# Shaping a minibinder against a helix-turn-helix protein

A phenylalanine sits on a loop near the start of the target, a helix-turn-helix domain-containing protein from an Acidobacteriota bacterium. Its ring and the leucines of nearby helices form a hydrophobic patch bordered by charged side chains.

Target sequence: MGRSFFVDDAATLLGVSRRTVYYLIRDGKLRTIRTMCGSQRVLLESIEELLRARVSTPRAAAASDTDPSGKYPEL

Starting binder, 77 residues in three helices: HMSEEEIIEKLLRALIKLIRAFRSLKRRKRKDFREKFREVKRKIIEIFRKNDRGAYVALITIITNLLKSAEEAEKEN

In silico complex, binder last:
């Protein structure tokens, strides 16, 4: 049973650009499905896996989360 | 009762809404919510580190209440 998020939702949650989400998909760090309408969605389990890995390796979180403009960082 | 996957999905969707609400706040109003947002981040990290599944529902409630506060602040002139 796959729960999924739009690419924009995944980008928001991870604190990265849409482009970075596509790089993560290409590199196998995020898995996706296509819906019946053909839209690409990121699987819940792969987002959860990435978030848990970020908690275990602060270097990865720091590399993608810097925002000097005053926006709140995400996980 | 909800499955663990459903609870985690609801937590993440609530967090997405909270992040977007904070991004929409004017810069001066964001200062009022910055520490509360950092506290939410710390609680999420703690839940994942400790694998404390019982705390997910409580965190959803905290996020939802903070989202409501941010939305009310957005309506203020």

The binder's first helix lies across target Phe5, Thr12 and Leu13, while its second meets target Leu51, Arg52 and Val55. Every structure and binding effect here is a calculation that experiments would have to confirm. Each variant is compared with the parent, the best design up to that point, and substitutions always refer to the binder.

## 1. What does Ile19Thr/Arg20Tyr/Phe37Leu do to the starting design?

Predicted affinity falls. On the first helix, Tyr20 hydrogen-bonds to target Asp9 and Thr12 but lacks the charge for arginine's salt bridge to Asp9. Thr19 still touches target Thr12, whereas Leu37, on the second helix, loses phenylalanine's contact with target Pro73. The lost charge pair and packing may both matter.

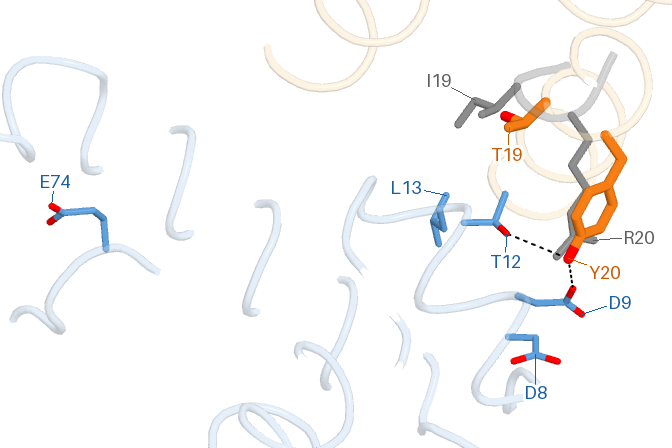
Arg20Tyr and Ile19Thr near target Asp9 and Thr12, with old side chains gray, new ones orange and target residues blue. In every panel, a dashed line is a polar contact in that particular model; the text counts only contacts that most of the models share.

## 2. How does the binder respond to Leu12Phe/Arg13Lys/Glu35Asp?

It is predicted to bind far worse, with no reliable placement on the target. In the parent, Leu12 packs against target Phe5 and Leu13, and Arg13 lies on Phe5 while hydrogen-bonding to the target's Ser4 backbone. A ring may crowd the patch, and lysine lacks arginine's flat, stackable end. Glu35 has no lasting contact to lose.

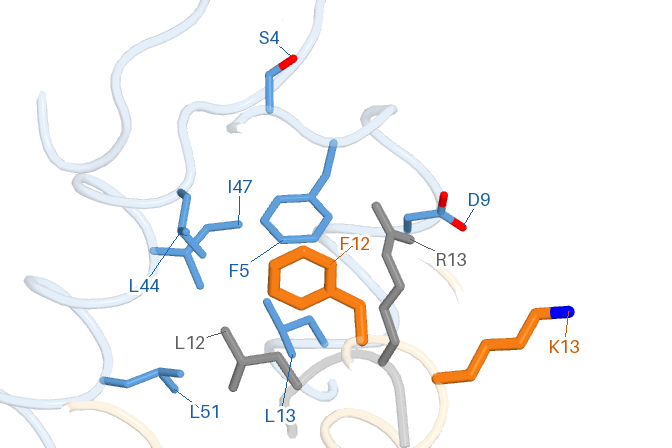
Leu12Phe and Arg13Lys beside target Ser4, Phe5 and Leu13.

## 3. What comes of the hydrophobic exchanges Ile19Leu/Phe22Trp/Ile44Leu?

Predicted affinity is essentially unchanged, and the parent stays. Leu19 keeps the contact with target Thr12 and adds Pro73, Trp22 reaches target Tyr72 and Pro73, and Leu44 settles against target Leu75. These new partners belong to the target's C-terminal tail, which may be too mobile to reward extra packing.

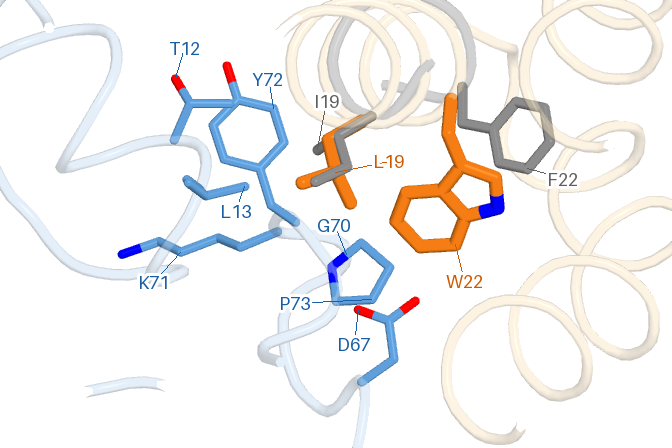
Ile19Leu and Phe22Trp with target Thr12, Tyr72 and Pro73.

## 4. Does Glu35Arg/Phe48Glu/Arg49Tyr/Tyr56Ile suit the later helices?

The modelled interaction gets much weaker. Phe48 covers target Leu51, Arg52 and Val55 in the parent, but glutamate only grazes Arg52, despite their opposite charges. Ile56, on the third helix, cannot make tyrosine's hydrogen bond to that arginine, and neither Arg35 nor Tyr49 engages the target. This end of the site seems to need hydrophobic cover.

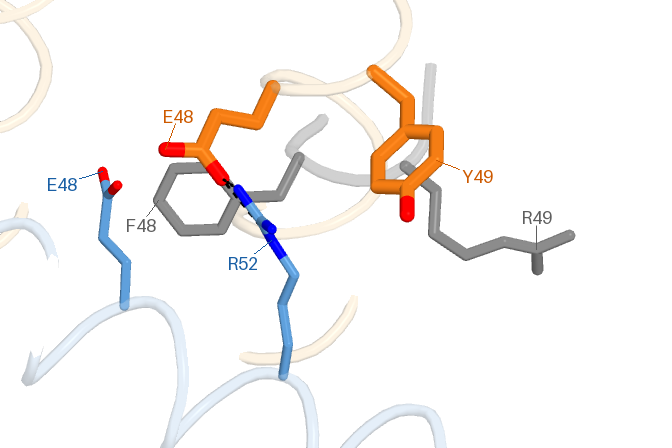
Phe48Glu and Arg49Tyr near target Glu48 and Arg52, with the old binder laid onto the new pose.

## 5. Where does Arg20Lys/Arg30Glu/Phe33Val/Tyr56Phe lead?

It is expected to reduce affinity sharply. Lys20 preserves the salt bridge to target Asp9 but drops arginine's hydrogen bonds to target Asp8 and Thr12. Phe56 lacks the hydroxyl that bonds to target Arg52. Positions 30 and 33 stay off the interface, although shrinking Phe33 could loosen the binder's own core.

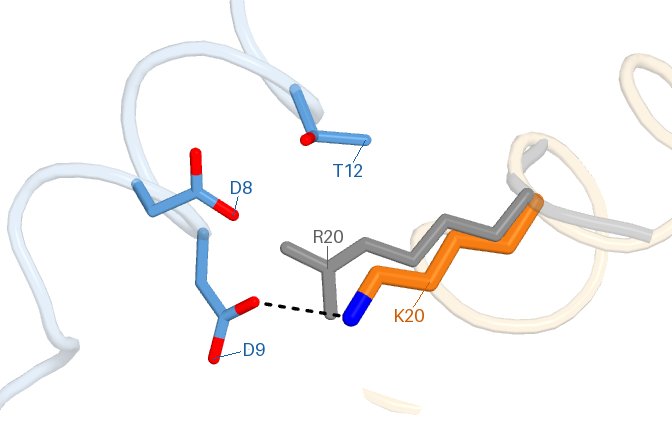
Arg20Lys beside target Asp8, Asp9 and Thr12.

## 6. What follows from Ile16Leu/Arg20Lys/Lys41Glu/Ile47Thr?

Predicted affinity rises, and this variant becomes the parent. Leu16 packs on target Asp9, Thr12 and Leu13, giving up isoleucine's contact with Phe5. Lys20 again pairs with target Asp9, so it is compatible with either outcome. Glu41 touches target Tyr72 where lysine touched Glu74, and Thr47 has no steady partner. The binder also shifts, bringing its Glu9 against target Leu44; no single substitution can take the credit.

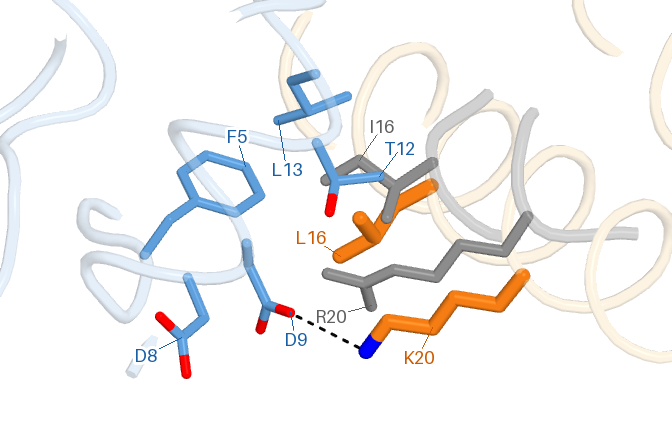
Ile16Leu and Arg20Lys with target Phe5, Asp9, Thr12 and Leu13.

## 7. How does the new parent take Glu4Arg/Ile19Lys/Arg49Met?

The combination is predicted to weaken binding. Arg4 puts a positive charge near target Arg52. Lys19 packs on target Thr12 and Leu13, leaving isoleucine's partner Tyr72, and Met49 lies against target Arg52 and Val55. Binder Phe22 and Arg23 also lose contacts with the tail. Repulsion may contribute, but the cause is uncertain.

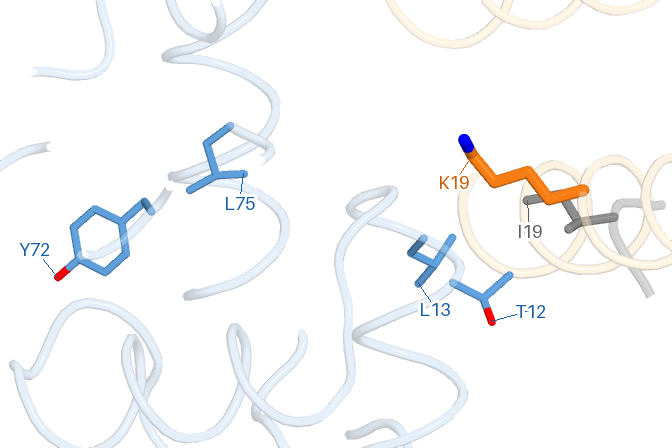
Ile19Lys among target Thr12, Leu13, Tyr72 and Leu75.

## 8. What is the effect of Glu9Asp/Arg13Met/Ile19Val/Glu41Pro?

Predicted affinity falls steeply. Asp9 gains a salt bridge to target Arg3, but Met13, while still touching target Phe5, cannot supply arginine's hydrogen bond to the Ser4 backbone. Val19 and Pro41 both lose target Tyr72. Proline also lacks the backbone hydrogen that a helix needs, so it may distort the binder's second helix.

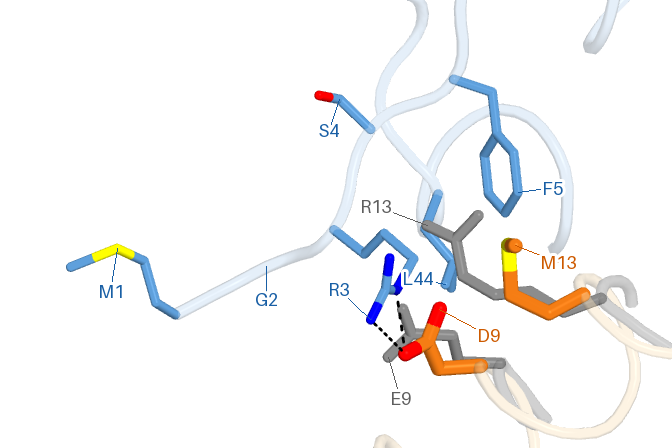
Glu9Asp and Arg13Met near target Arg3, Ser4, Phe5 and Leu44.

## 9. How does the first helix fare with Glu5Gln/Arg13Glu/Leu16Tyr?

The variant is predicted to bind much worse, and its position on the target becomes uncertain. Gln5 removes a negative charge that lay near target Glu45, which ought to help. However, Glu13 cannot donate a hydrogen bond to target Ser4, and tyrosine may be too bulky for leucine's place against target Thr12 and Leu13.

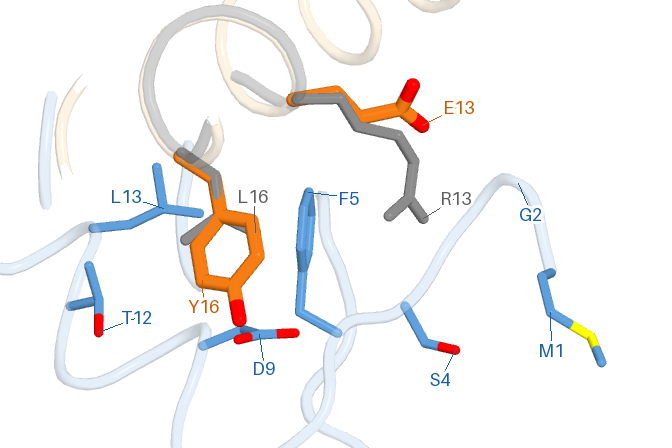
Leu16Tyr and Arg13Glu near target Ser4, Phe5, Thr12 and Leu13, with the variant laid onto the parent's pose.

## 10. What happens with Ile19Lys/Arg49Met/Ile60Gly?

The modelled interaction holds about level, and the parent is kept. Lys19 again trades target Tyr72 for Leu13. Met49 packs on target Arg52 and Val55, with a backbone hydrogen bond to Arg52, while position 60 stays off the interface. Variant 7 shares Lys19 and Met49, so this pair does not always carry a penalty.

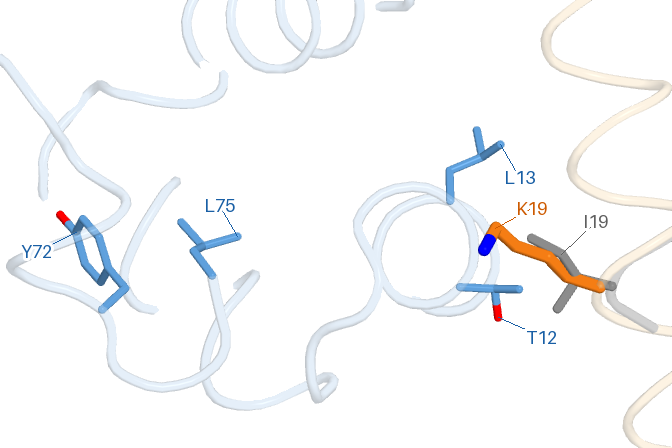
Ile19Lys with target Thr12, Leu13 and Tyr72.

## 11. Does the second helix accommodate Arg34His/Phe48Trp/Arg49Lys?

The modelled interaction gets weaker. Trp48 adds target Leu51 to phenylalanine's contacts with Arg52 and Val55. However, His34 only packs on target Leu75, where arginine hydrogen-bonded to the backbone, and Lys49 loses a faint touch on target Val55. Binder Leu12 also leaves target Leu13. Broader coverage by one ring apparently does not offset the other changes.

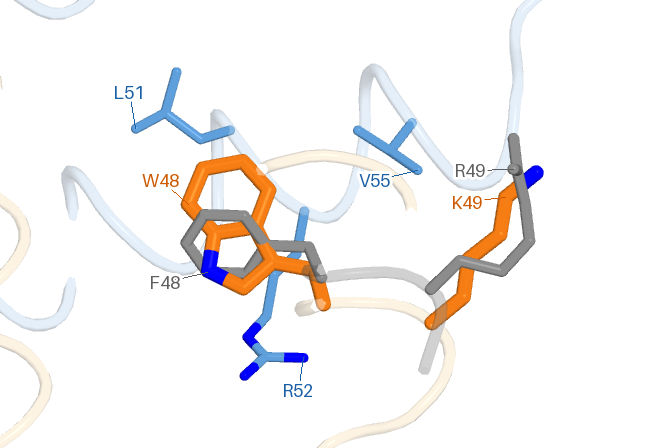
Phe48Trp and Arg49Lys beside target Leu51, Arg52 and Val55.

## 12. What does Leu12Ile/Lys20His/Arg30Leu/Glu41Tyr bring?

It is expected to reduce affinity. Ile12 retains target Phe5 and Leu13 and adds Leu44, and Leu30 finds target Leu75. Tyr41 packs on the tail and hydrogen-bonds to target Arg54 and the Leu13 backbone. Yet His20, shorter than lysine and mostly neutral, forfeits the salt bridge to target Asp9, a loss that may outweigh these additions.

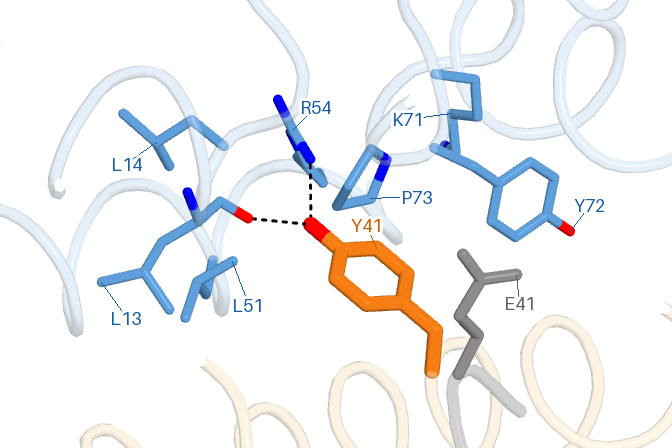
Glu41Tyr near target Leu13, Arg54, Tyr72 and Pro73.

## 13. How does Ile8Val/Arg13Ala/Leu15Val/Lys20Glu alter the first helix's fit?

Predicted affinity drops greatly, and no dependable binding position emerges. The valines shorten side chains that rest on target Glu48 and Leu13 in the parent. Alanine removes the side chain that meets target Ser4 and Phe5, and Glu20 would face target Asp9 with a like charge. Any of these could contribute.

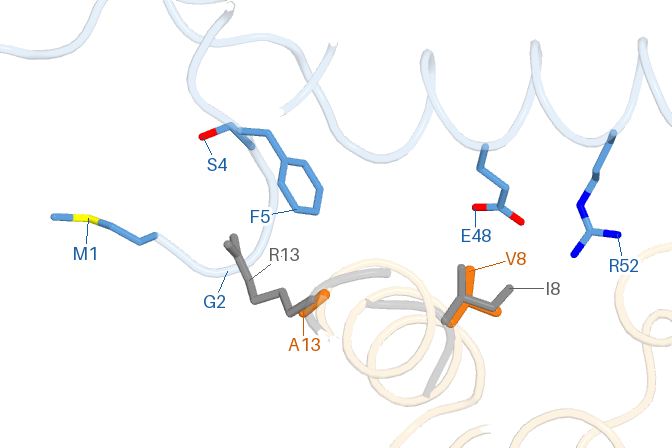
Arg13Ala and Ile8Val near target Ser4, Phe5 and Glu48, with the variant laid onto the parent's pose.

## 14. What results from Glu9Asp/Leu12Pro/Leu16Phe/Phe37Trp?

The variant is predicted to bind far worse, in a different orientation. Pro12 loses target Phe5 and probably bends the first helix. Phe16 leaves target Asp9, Thr12 and Leu13 for Arg3 and Phe5, while Trp37 moves from the tail to target Thr12. Asp9 of the binder ends up near the like charge of target Glu48.

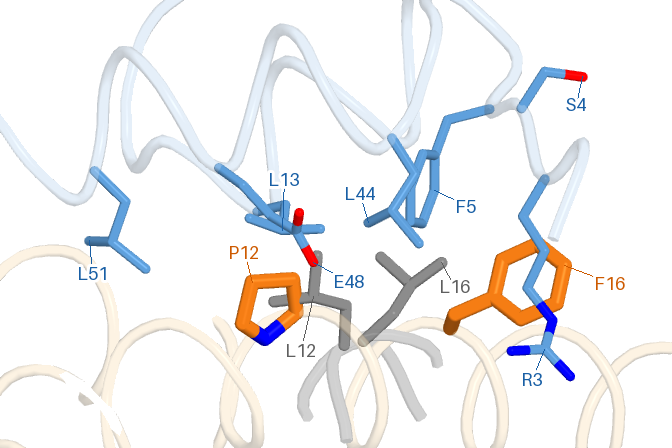
Leu12Pro and Leu16Phe with target Arg3, Phe5, Leu13 and Leu51.

## 15. What do the aromatics in Glu5Trp/Ile19Phe/Phe37Trp/Ile45Tyr do?

Together they are predicted to weaken binding greatly. Trp5 spreads over target Arg3, Leu44, Glu45 and Glu48, Phe19 keeps isoleucine's partners, and Tyr45 reaches past target Val55 to Pro58. Meanwhile Trp37 loses the tail, and binder Ile8 leaves target Glu48. The rings may push the helices out of place, though the contacts do not fully explain so large a fall.

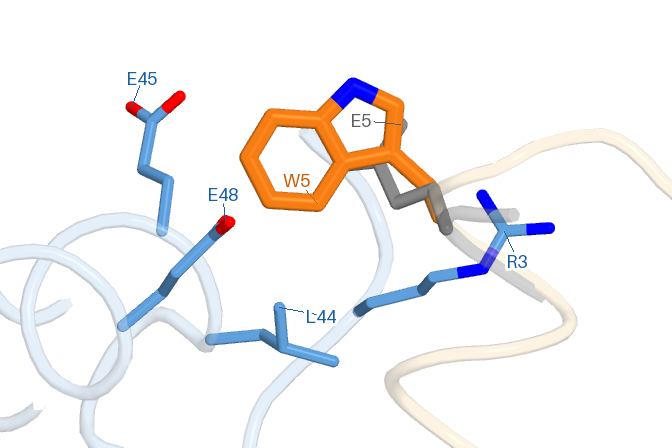
Glu5Trp against target Arg3, Leu44, Glu45 and Glu48.

## 16. How do the positive charges of Glu4Arg/Ile19Lys/Asp32Arg play out?

They are expected to enhance affinity, and the variant becomes the parent. Arg4, though still near target Arg52, now forms a salt bridge with target Glu48. Lys19 hydrogen-bonds to the backbone of target Thr12 and Leu13, near a helix end whose carbonyls suit a positive charge. Arg32 makes no steady contact. Variant 7 has the same Arg4 and Lys19 without these bonds, so their value seems to depend on the other substitutions and the pose.

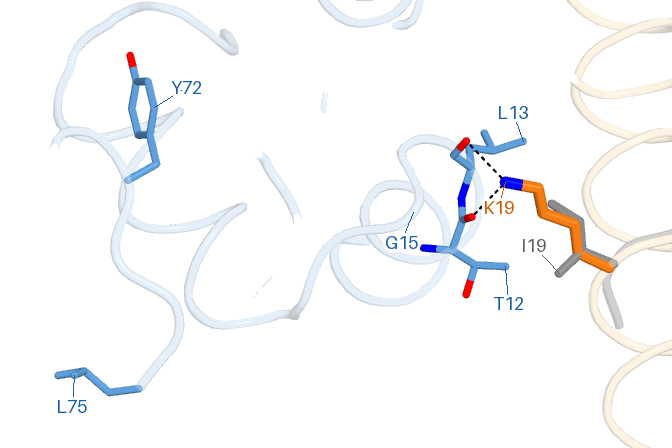
Ile19Lys beside target Thr12, Leu13 and Gly15.

## 17. What changes with Arg13Leu/Lys19Gln/Asn51Trp?

The modelled interaction gets far weaker. Leu13 of the binder still touches target Phe5 but loses the bond to Ser4. Gln19 rests on target Thr12 without lysine's backbone hydrogen bonds. In the binder's loop, Trp51 gives up asparagine's bond to target Arg52, as do binder Phe48 and Tyr56 with theirs. Packing alone seems a poor replacement for these polar links.

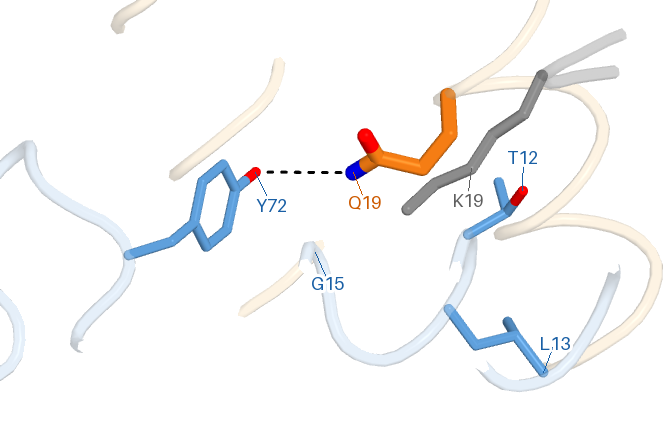
Lys19Gln near target Thr12, Leu13 and Gly15.

## What the target asks of a binder

The best design overall is variant 16, which carries Glu4Arg/Ile16Leu/Ile19Lys/Arg20Lys/Asp32Arg/Lys41Glu/Ile47Thr. It is predicted to bind better than the starting design, with a confidently modelled interface.

Final sequence: HMSREEIIEKLLRALLKLKKAFRSLKRRKRKRFREKFREVERKIIETFRKNDRGAYVALITIITNLLKSAEEAEKEN

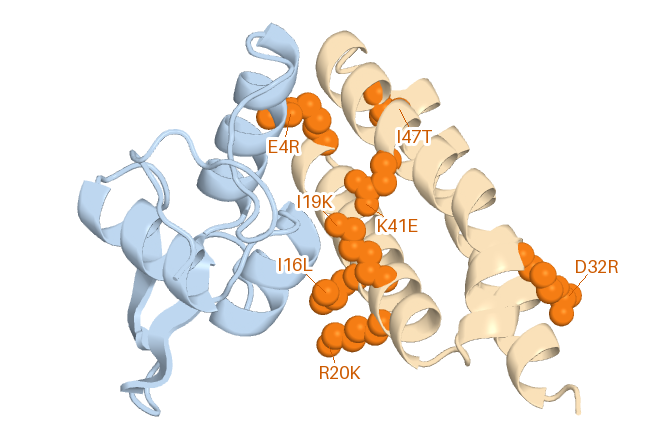
The final complex, with the target pale blue, the binder pale orange and side chains that differ from the start as orange spheres.

The predictions favor leucines at binder positions 12, 15 and 16, covering the patch around target Phe5, Thr12 and Leu13. They also favor Arg13, which packs on target Phe5 while bonding to the Ser4 backbone. Every variant replacing it fares far worse, though always alongside other substitutions.

Around this center, the preferred charges complement the target's: Lys20 for Asp9, Arg4 for Glu48, and binder Glu5, Glu6 and Glu9 for Arg3. Lys19 can bond to the target's backbone in a suitable pose. Farther along, binder Ile45 and Phe48 cover the patch at target Leu51 and Val55, while Asn51 and Tyr56 hydrogen-bond to target Arg52.

The predictions argue against prolines within the helices, aromatic rings at binder positions 12 and 16, and losing the positive charge at 20, the ring at 48 or the hydroxyl at 56. Extra packing on the target's tail brings no clear predicted gain.